The target is a bacterial DUF2132 domain-containing protein.

Target sequence: MSYEVNYENNPLHGLGLKDLLVEIVDHYGFEILHAYLNINSFKTNPSIESSVKFLKKKEWAREKVEAFYLYEFKNLPRASDVQFGLAPRDRLIPEGELPGKPTELSLKDADRLREKRAQRTAKHHGRYSD

Starting nanobody, numbered sequentially along the chain: QVQLVESGGGLVQAGGSLRLSCAASGSTSRLIVTGWYRQAPGKQRDFLAVILFGGKARYADSVKGRFTISRDNAKNTAYLQMNSLKVEDTAVYYCAALDASNLDTDYWGQGTQVTVSS

Computed backbone of the complex, before any changes:
């Protein structure tokens, strides 16, 4: 028996970075995206064009946004341990897994996550204030 | 269905090299992703490297430049070449893989011990 690997089930396949950003910015806005992702280009004078430029240069930020697209915006199942080592665009989505509704996010939810991270940082490091 | 067997572990002096192998067997095993991991006693399992069927590889920052993952598709085998070994590399090393027939399940080997002495 053979099983064909279908990379086209990954919604990032064939999706340019600009179109990706338009989708999530239209849904959440830059303020919520920055609060959740903590990406500087979403904070200071944000625009689609400036964010595309930043994400093309910063692989860590691009992959953070791409993972957000898969798991929060498209609500797909989390990657397995083996797949987690891959870049988000290289991950394989089983044929039966279809995108769901975007995760509902609010600034209140983002603030709770930031507060939890700040409490953990202060508890473990003390001298790092961010 | 798929069985993974690691080999090539052992005792080596710091600064030395080892090459680990991960051989796959089973009914139909087309390993589309293979990875290497390690676990020291009392610690969480650490990601080291991963390679796609087509040869594209990624590495954890901690081993980049010292370790090289590769694969031989004809033998259905993946390798981890480990150079400039340090005492801190002492751990049980595991391979894991994703087979084309079942994207929902990671297959894991039993592990091979690597011990680096000073």
């Amino acid at each position: 028996m053979s099983y064909e690997v279908n990379y086209e089930n990954n919604p990032l396949h064939g999706l340019g970075l600009k179109d990706l950003l338009v989708e999530i910015v239209d849904h959440y806005g830059f303020e919520i995206l920055h609060a959740y992702l903590n990406i500087n280009s979403f904070k200071t004078n944000p625009s689609i064009e400036s964010s595309v430029k930043f994400l093309k240069k910063k692989e860590w930020a691009r992959e953070k946004v791409e993972a957000f697209y898969l798991y929060e915006f498209k609500n797909l199942p989390r990657a397995s341990d083996v797949q987690f080592g891959l870049a988000p665009r290289d991950r394989l989505i089983p044929e039966g897994e279809l995108p769901g509704k975007p995760t509902e996010l609010s600034l209140k939810d983002a603030d709770r996550l930031r507060e939890k991270r700040a409490q953990r940082t202060a508890k473990h490091h003390g001298r790092y204030s961010d | 269905q798929v069985q993974l067997v690691e080999s090539g572990g052992g005792l080596v002096q710091a600064g030395g090299s080892l090459r680990l192998s991960c051989a796959a067997s089973g009914s139909t095993s087309r390993l589309i992703v293979t990875g290497w991991y390690r676990q020291a006693p009392g610690k969480q399992r650490d990601f080291l490297a991963v390679i796609l069927f087509g040869g594209k590889a990624r590495y954890a920052d901690s081993v980049k430049g010292r370790f090289t993952i590769s694969r031989d598709n004809a033998k259905n085998t993946a390798y981890l070449q480990m150079n400039s070994l340090k005492v801190e590399d002492t751990a049980v090393y595991y391979c894991a893989a994703l087979d084309a027939s079942n994207l929902d399940t990671d297959y894991w080997g039993q592990g091979t011990q690597v011990t680096v002495s000073s």

All structures and binding outcomes here are computer predictions rather than measurements.

## Mutant 1

The starting nanobody is the first template. Its CDR3 Ser101 has no steady contact, while Asp106 hydrogen-bonds to target Ser80 and the backbone of Asp81 and Val82. What follows from changing serine 101 to phenylalanine and aspartate 106 to methionine?

Result: Predicted affinity is much lower, and no reliable pose emerges. Methionine cannot reproduce those hydrogen bonds, a likely cost, though Phe101 may contribute.

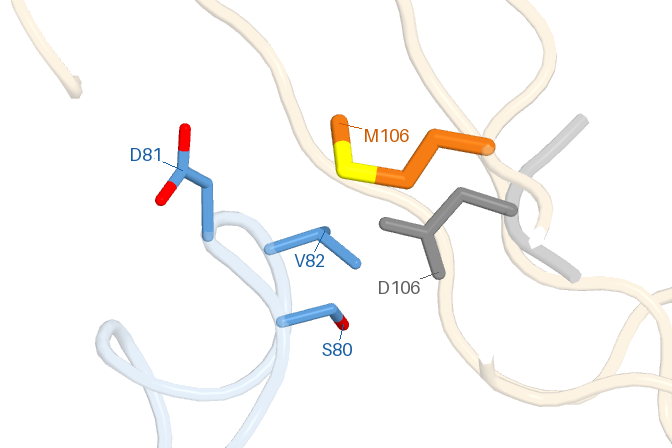
Aspartate 106 to methionine beside target Ser80, Asp81 and Val82, with the old side chain gray, the new one orange and target residues blue. Here and below, any dashes link polar atoms that lie close in one sampled model; the discussion ignores those that don't recur across predictions.

## Mutant 2

In CDR2, Val50 rests against target Gly85 and Leu86. Arg58 salt-bridges to target Glu63, hydrogen-bonds to the Gly85 backbone and touches Leu86 and Ala87. How do valine 50 to glycine and arginine 58 to serine fare?

Result: The mutant scores far below the template, with no dependable placement. Shortening both side chains probably leaves target Leu86 poorly covered.

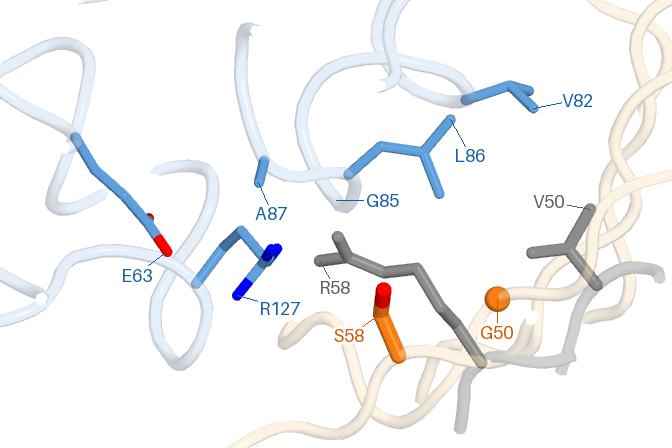
Valine 50 to glycine and arginine 58 to serine near target Glu63, Gly85 and Leu86.

## Mutant 3

CDR1 Arg30 hydrogen-bonds to the backbone of target Tyr3, and CDR3 Asp104 grazes target Pro94. What do arginine 30 to glycine and aspartate 104 to lysine do?

Result: Predicted affinity is higher, and this becomes the template. Gly30 only brushes Tyr3, but Lys104 lies against target Pro94 and Glu97, forming a salt bridge with the latter. Reversing the charge beside an acid plausibly helps, although neither substitution is tested alone.

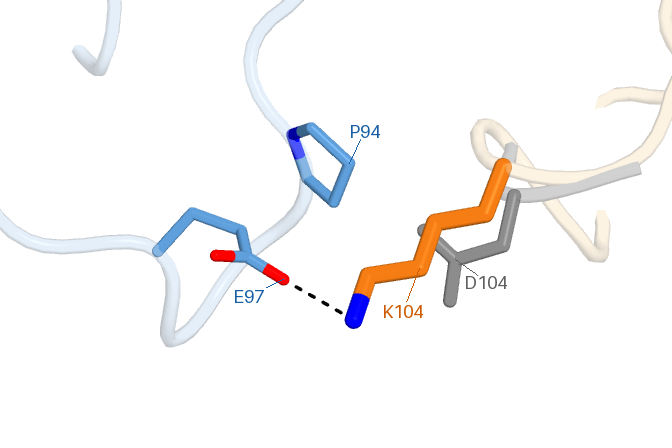
Aspartate 104 to lysine by target Pro94 and Glu97, with the old binder overlaid on the new pose.

## Mutant 4

CDR2 Lys56 packs and salt-bridges with target Asp90. Asp106 makes its hydrogen bonds close to the like charge of target Asp81. What happens with lysine 56 to arginine and aspartate 106 to asparagine?

Result: The pair is expected to reduce affinity and is dropped. Arg56 keeps the salt bridge with less packing, and Asn106 keeps the hydrogen bonds without the repulsion. These contacts do not readily explain the decline.

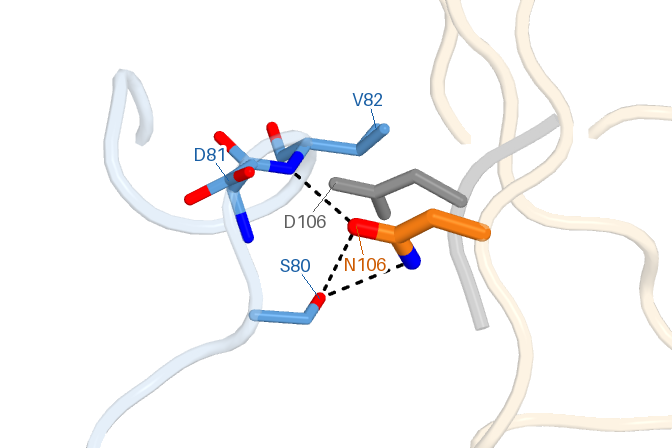
Aspartate 106 to asparagine beside target Ser80, Asp81 and Val82.

## Mutant 5

CDR2 Leu52 touches target Leu86, and Lys104 meets target Pro94 and Glu97. What is the effect of leucine 52 to valine with lysine 104 to arginine?

Result: Predicted affinity is about the same, so the template stays. Val52 still reaches Leu86, while Arg104 retains the Pro94 contact and Glu97 salt bridge. Each seems to preserve its predecessor's essential chemistry.

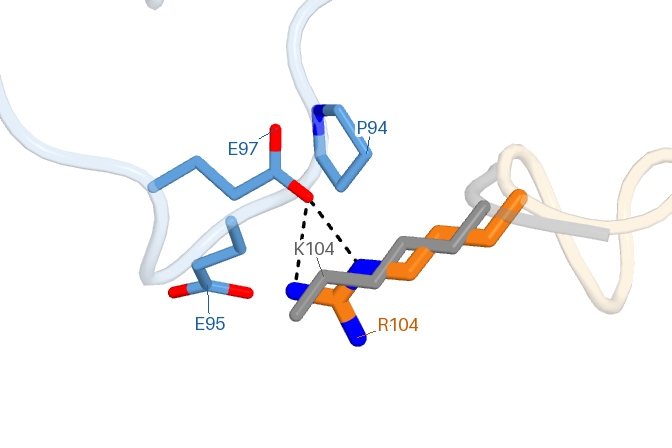
Lysine 104 to arginine near target Pro94 and Glu97.

## Mutant 6

Lys104 pairs with target Glu97, and Asp106 holds the target's Ser80 to Val82 stretch. How does CDR3 respond to lysine 104 to proline and aspartate 106 to proline?

Result: The mutant underperforms badly in silico and has no trustworthy pose. Proline side chains offer neither charge nor hydrogen bonds, and two rigid rings may also distort the loop.

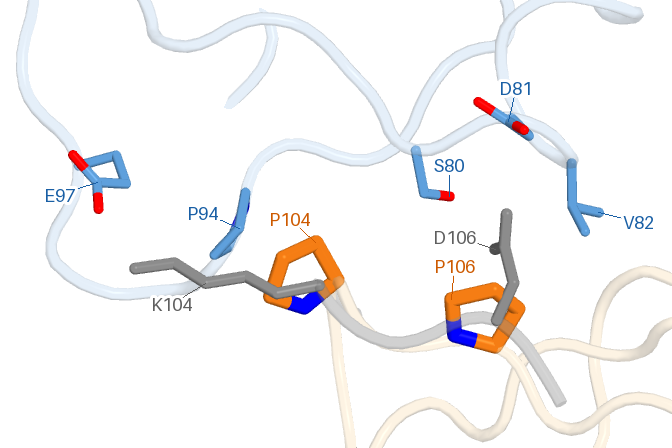
Lysine 104 and aspartate 106 to proline, with target Ser80, Asp81, Val82, Pro94 and Glu97.

## Mutant 7

CDR1 Thr28 has no lasting contact, and CDR3 Ala97 skims target Val82. What comes of threonine 28 to valine and alanine 97 to glycine?

Result: The mutant scores level with the template and is not kept. Both positions remain peripheral, which probably explains the tolerance, although binder Arg58 loses its hydrogen bond to target Gly85.

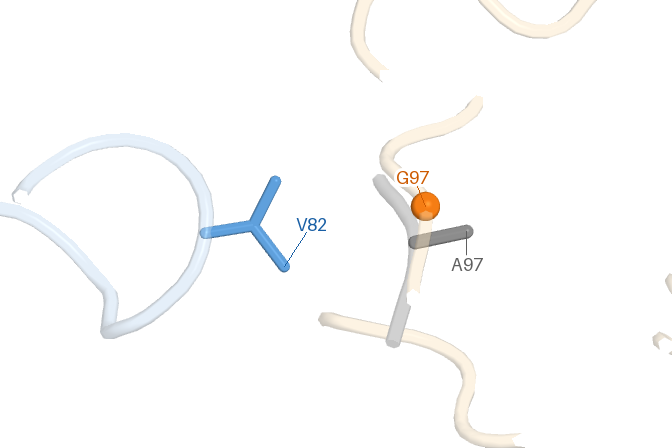
Alanine 97 to glycine near target Val82.

## Mutant 8

CDR1 Ile32 leans on target Leu92, and CDR3 Leu98 on target Gln83. How do isoleucine 32 to valine and leucine 98 to valine compare with the template?

Result: They are expected to enhance affinity, and both carry forward. Val32 keeps Leu92, while Val98 now meets target Val82. Binder Phe53 gains contact with target Val5, and the Leu103 backbone hydrogen-bonds to target Gln83. The smaller side chains may let the surfaces settle together better, despite binder Tyr37 and Val50 losing contacts with target Asp81 and Gly85, respectively.

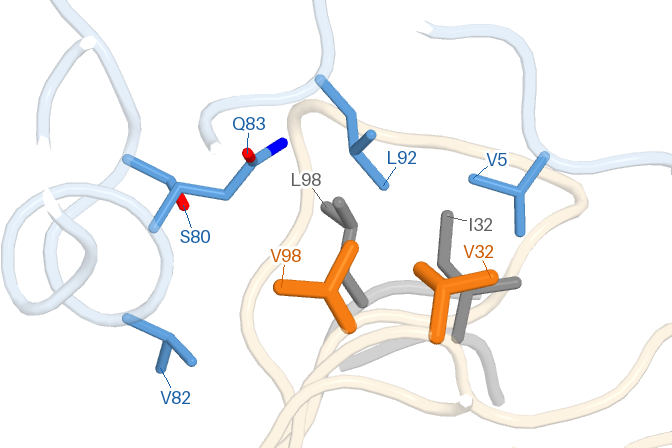
Isoleucine 32 and leucine 98 to valine among target Val82, Gln83 and Leu92.

## Mutant 9

CDR2 Phe53 touches target Val5. Arg58 pairs with target Glu63 and contacts Gly85 through Ala87, but sits near the target's positive Arg91. What do phenylalanine 53 to tyrosine and arginine 58 to asparagine bring?

Result: Predicted affinity hardly moves, and the template stands. Tyr53 adds a hydrogen bond to the Val5 backbone, while Asn58 keeps only the bond to Gly85. Relief from repulsion may offset the lost salt bridge.

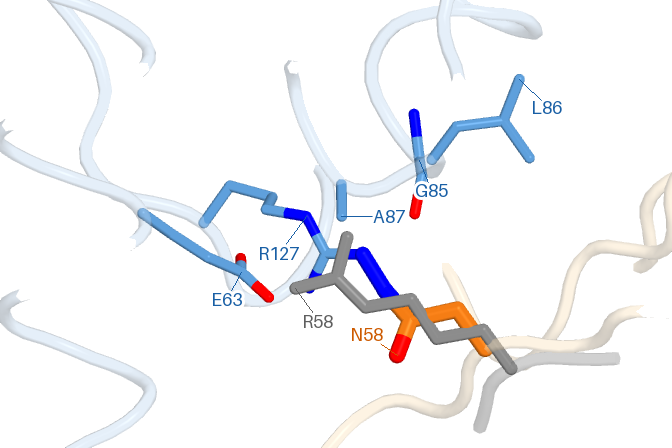
Arginine 58 to asparagine near target Glu63, Gly85, Leu86 and Ala87.

## Mutant 10

Leu52 lies against target Leu86 and Asp90, and Arg58 spans target Glu63 and the Gly85 region. What if leucine 52 to arginine accompanies arginine 58 to asparagine?

Result: In silico, the mutant performs much like the template, which is retained. Arg52 packs against target Tyr7 and Leu86 and hydrogen-bonds to the Asp90 backbone. Asn58 again bonds only to Gly85. Two similar outcomes suggest that the Glu63 salt bridge is dispensable.

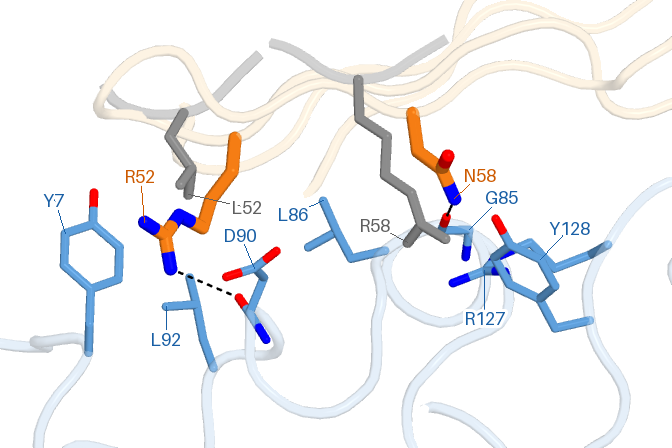
Leucine 52 to arginine and arginine 58 to asparagine around target Tyr7, Gly85, Leu86 and Asp90.

## Mutant 11

Val50 contacts target Leu86, and Val98 contacts target Val82. Where do valine 50 to arginine and valine 98 to serine leave the design?

Result: Predicted affinity is far lower, with no convincing pose. A bulky charge and a small hydroxyl probably suit these nonpolar partners poorly. Both mutants that replace Val50 fall steeply, though each carries a second substitution.

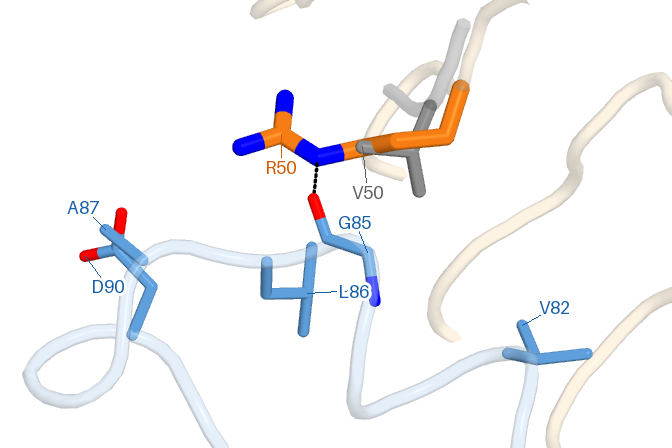
Valine 50 to arginine near target Val82, Gly85 and Leu86.

## Mutant 12

Neither CDR2 Gly54 nor CDR3 Ser101 consistently touches the target. What results from glycine 54 to aspartate and serine 101 to arginine?

Result: Affinity is predicted to be essentially unchanged, so neither is adopted. Asp54 hydrogen-bonds to target Tyr7, which binder Phe53 now touches too, and Arg101 lies against target Tyr3. The added contacts leave the flat outcome unexplained.

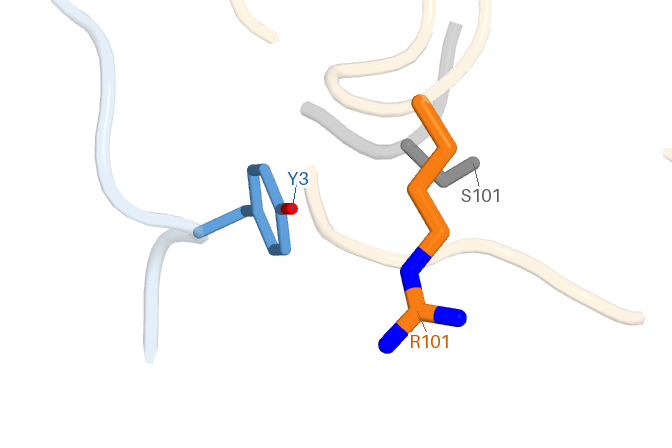
Serine 101 to arginine beside target Tyr3.

## Mutant 13

Phe53 sits against target Val5, and Lys56 forms its salt bridge with target Asp90. How do phenylalanine 53 to methionine and lysine 56 to leucine perform?

Result: The mutant scores on a par with the template and is set aside. Met53 shifts to target Tyr3, and Leu56 scarcely reaches Asp90. That salt bridge may matter little, or a new hydrogen bond from binder Lys104 to the target Arg78 backbone may compensate.

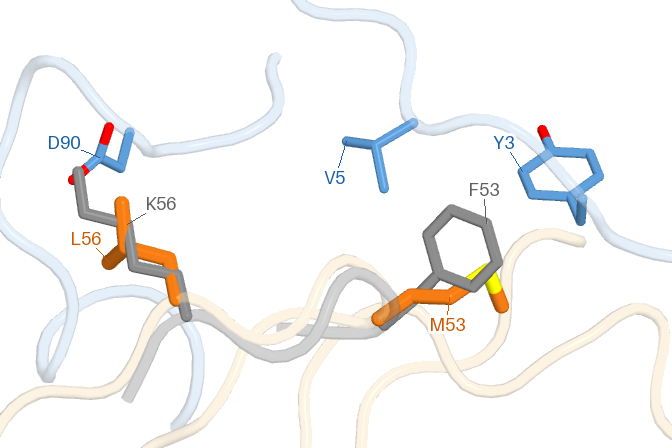
Phenylalanine 53 to methionine and lysine 56 to leucine, with target Tyr3, Val5 and Asp90.

## Mutant 14

Gly30 in CDR1 and Gly54 in CDR2 both lack steady contacts. What is the outcome of glycine 30 to isoleucine with glycine 54 to aspartate?

Result: The mutant outperforms the template in silico and replaces it. Ile30 packs against target Tyr3, while Asp54 touches target Val5 and hydrogen-bonds to Tyr7. Binder Leu52 also reaches Tyr7, as packing around target Asp90 loosens. Since Asp54 brings no gain alongside Arg101, isoleucine's nonpolar contact with the Tyr3 ring may be the difference, alone or together with Asp54.

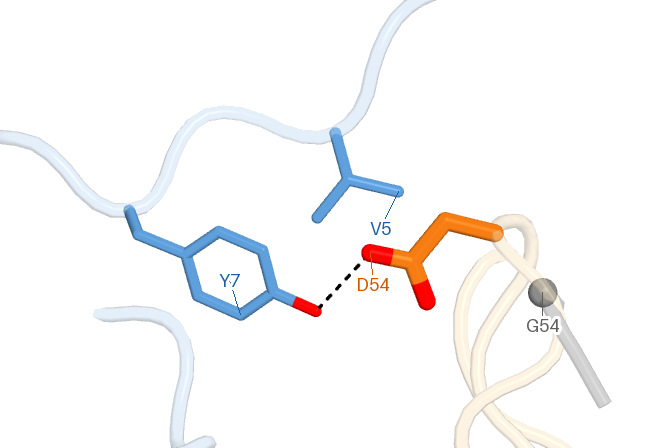
Glycine 54 to aspartate beside target Val5 and Tyr7.

## Mutant 15

Leu52 nestles among target Tyr7, Leu86 and Leu92. CDR3 Leu103 packs against target Leu92 and Pro94, its backbone bonding to Gln83. What follows from leucine 52 to phenylalanine and leucine 103 to asparagine?

Result: Predicted affinity is much lower, and the template remains. Both new residues keep the same partners, but binder Val33, Phe53 and Asp54 lose packing with target Gln83, Tyr3 and Val5, respectively. Position 52 accepts valine and arginine in earlier mutants, so polar Asn103 on a hydrophobic patch is a plausible cause, though the rigid Phe52 ring could also interfere.

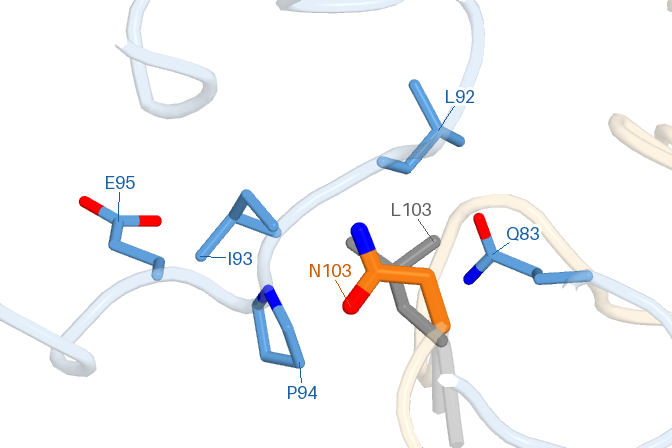
Leucine 103 to asparagine near target Gln83, Leu92 and Pro94.

## The final design

Mutant 14 is the best overall, with predicted affinity far above the starting nanobody's. It carries Ile30, Val32, Asp54, Val98 and Lys104.

Final sequence: QVQLVESGGGLVQAGGSLRLSCAASGSTSILVVTGWYRQAPGKQRDFLAVILFDGKARYADSVKGRFTISRDNAKNTAYLQMNSLKVEDTAVYYCAAVDASNLKTDYWGQGTQVTVSS

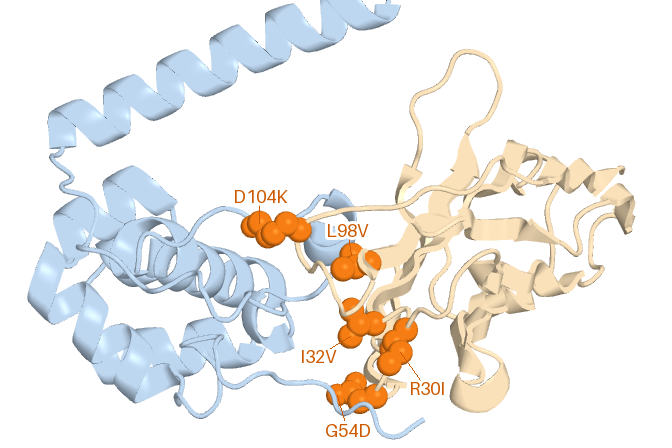
The final complex, with the target pale blue, the binder pale orange and side chains that differ from the start as orange spheres.

## What this target wants

Although every substitution is tested in a pair, the predictions favor a nonpolar center: binder Val33, Val50 and Val98 covering target Val82 and Leu86, with Val32 and Leu103 on target Leu92. Around it, they favor Asp106 hydrogen-bonding to the target's Ser80 to Val82 stretch and a positive side chain at binder position 104 facing target Glu97. Near the target's N-terminus, they favor Ile30 on Tyr3 together with Asp54 bonding to Tyr7.

Binder positions 28, 53 and 97 appear tolerant, and the salt bridges from 56 and 58 seem optional. The predictions argue against replacing Asp106, putting glycine or arginine at 50, adding prolines at 104 and 106, and placing polar side chains at 98 or 103.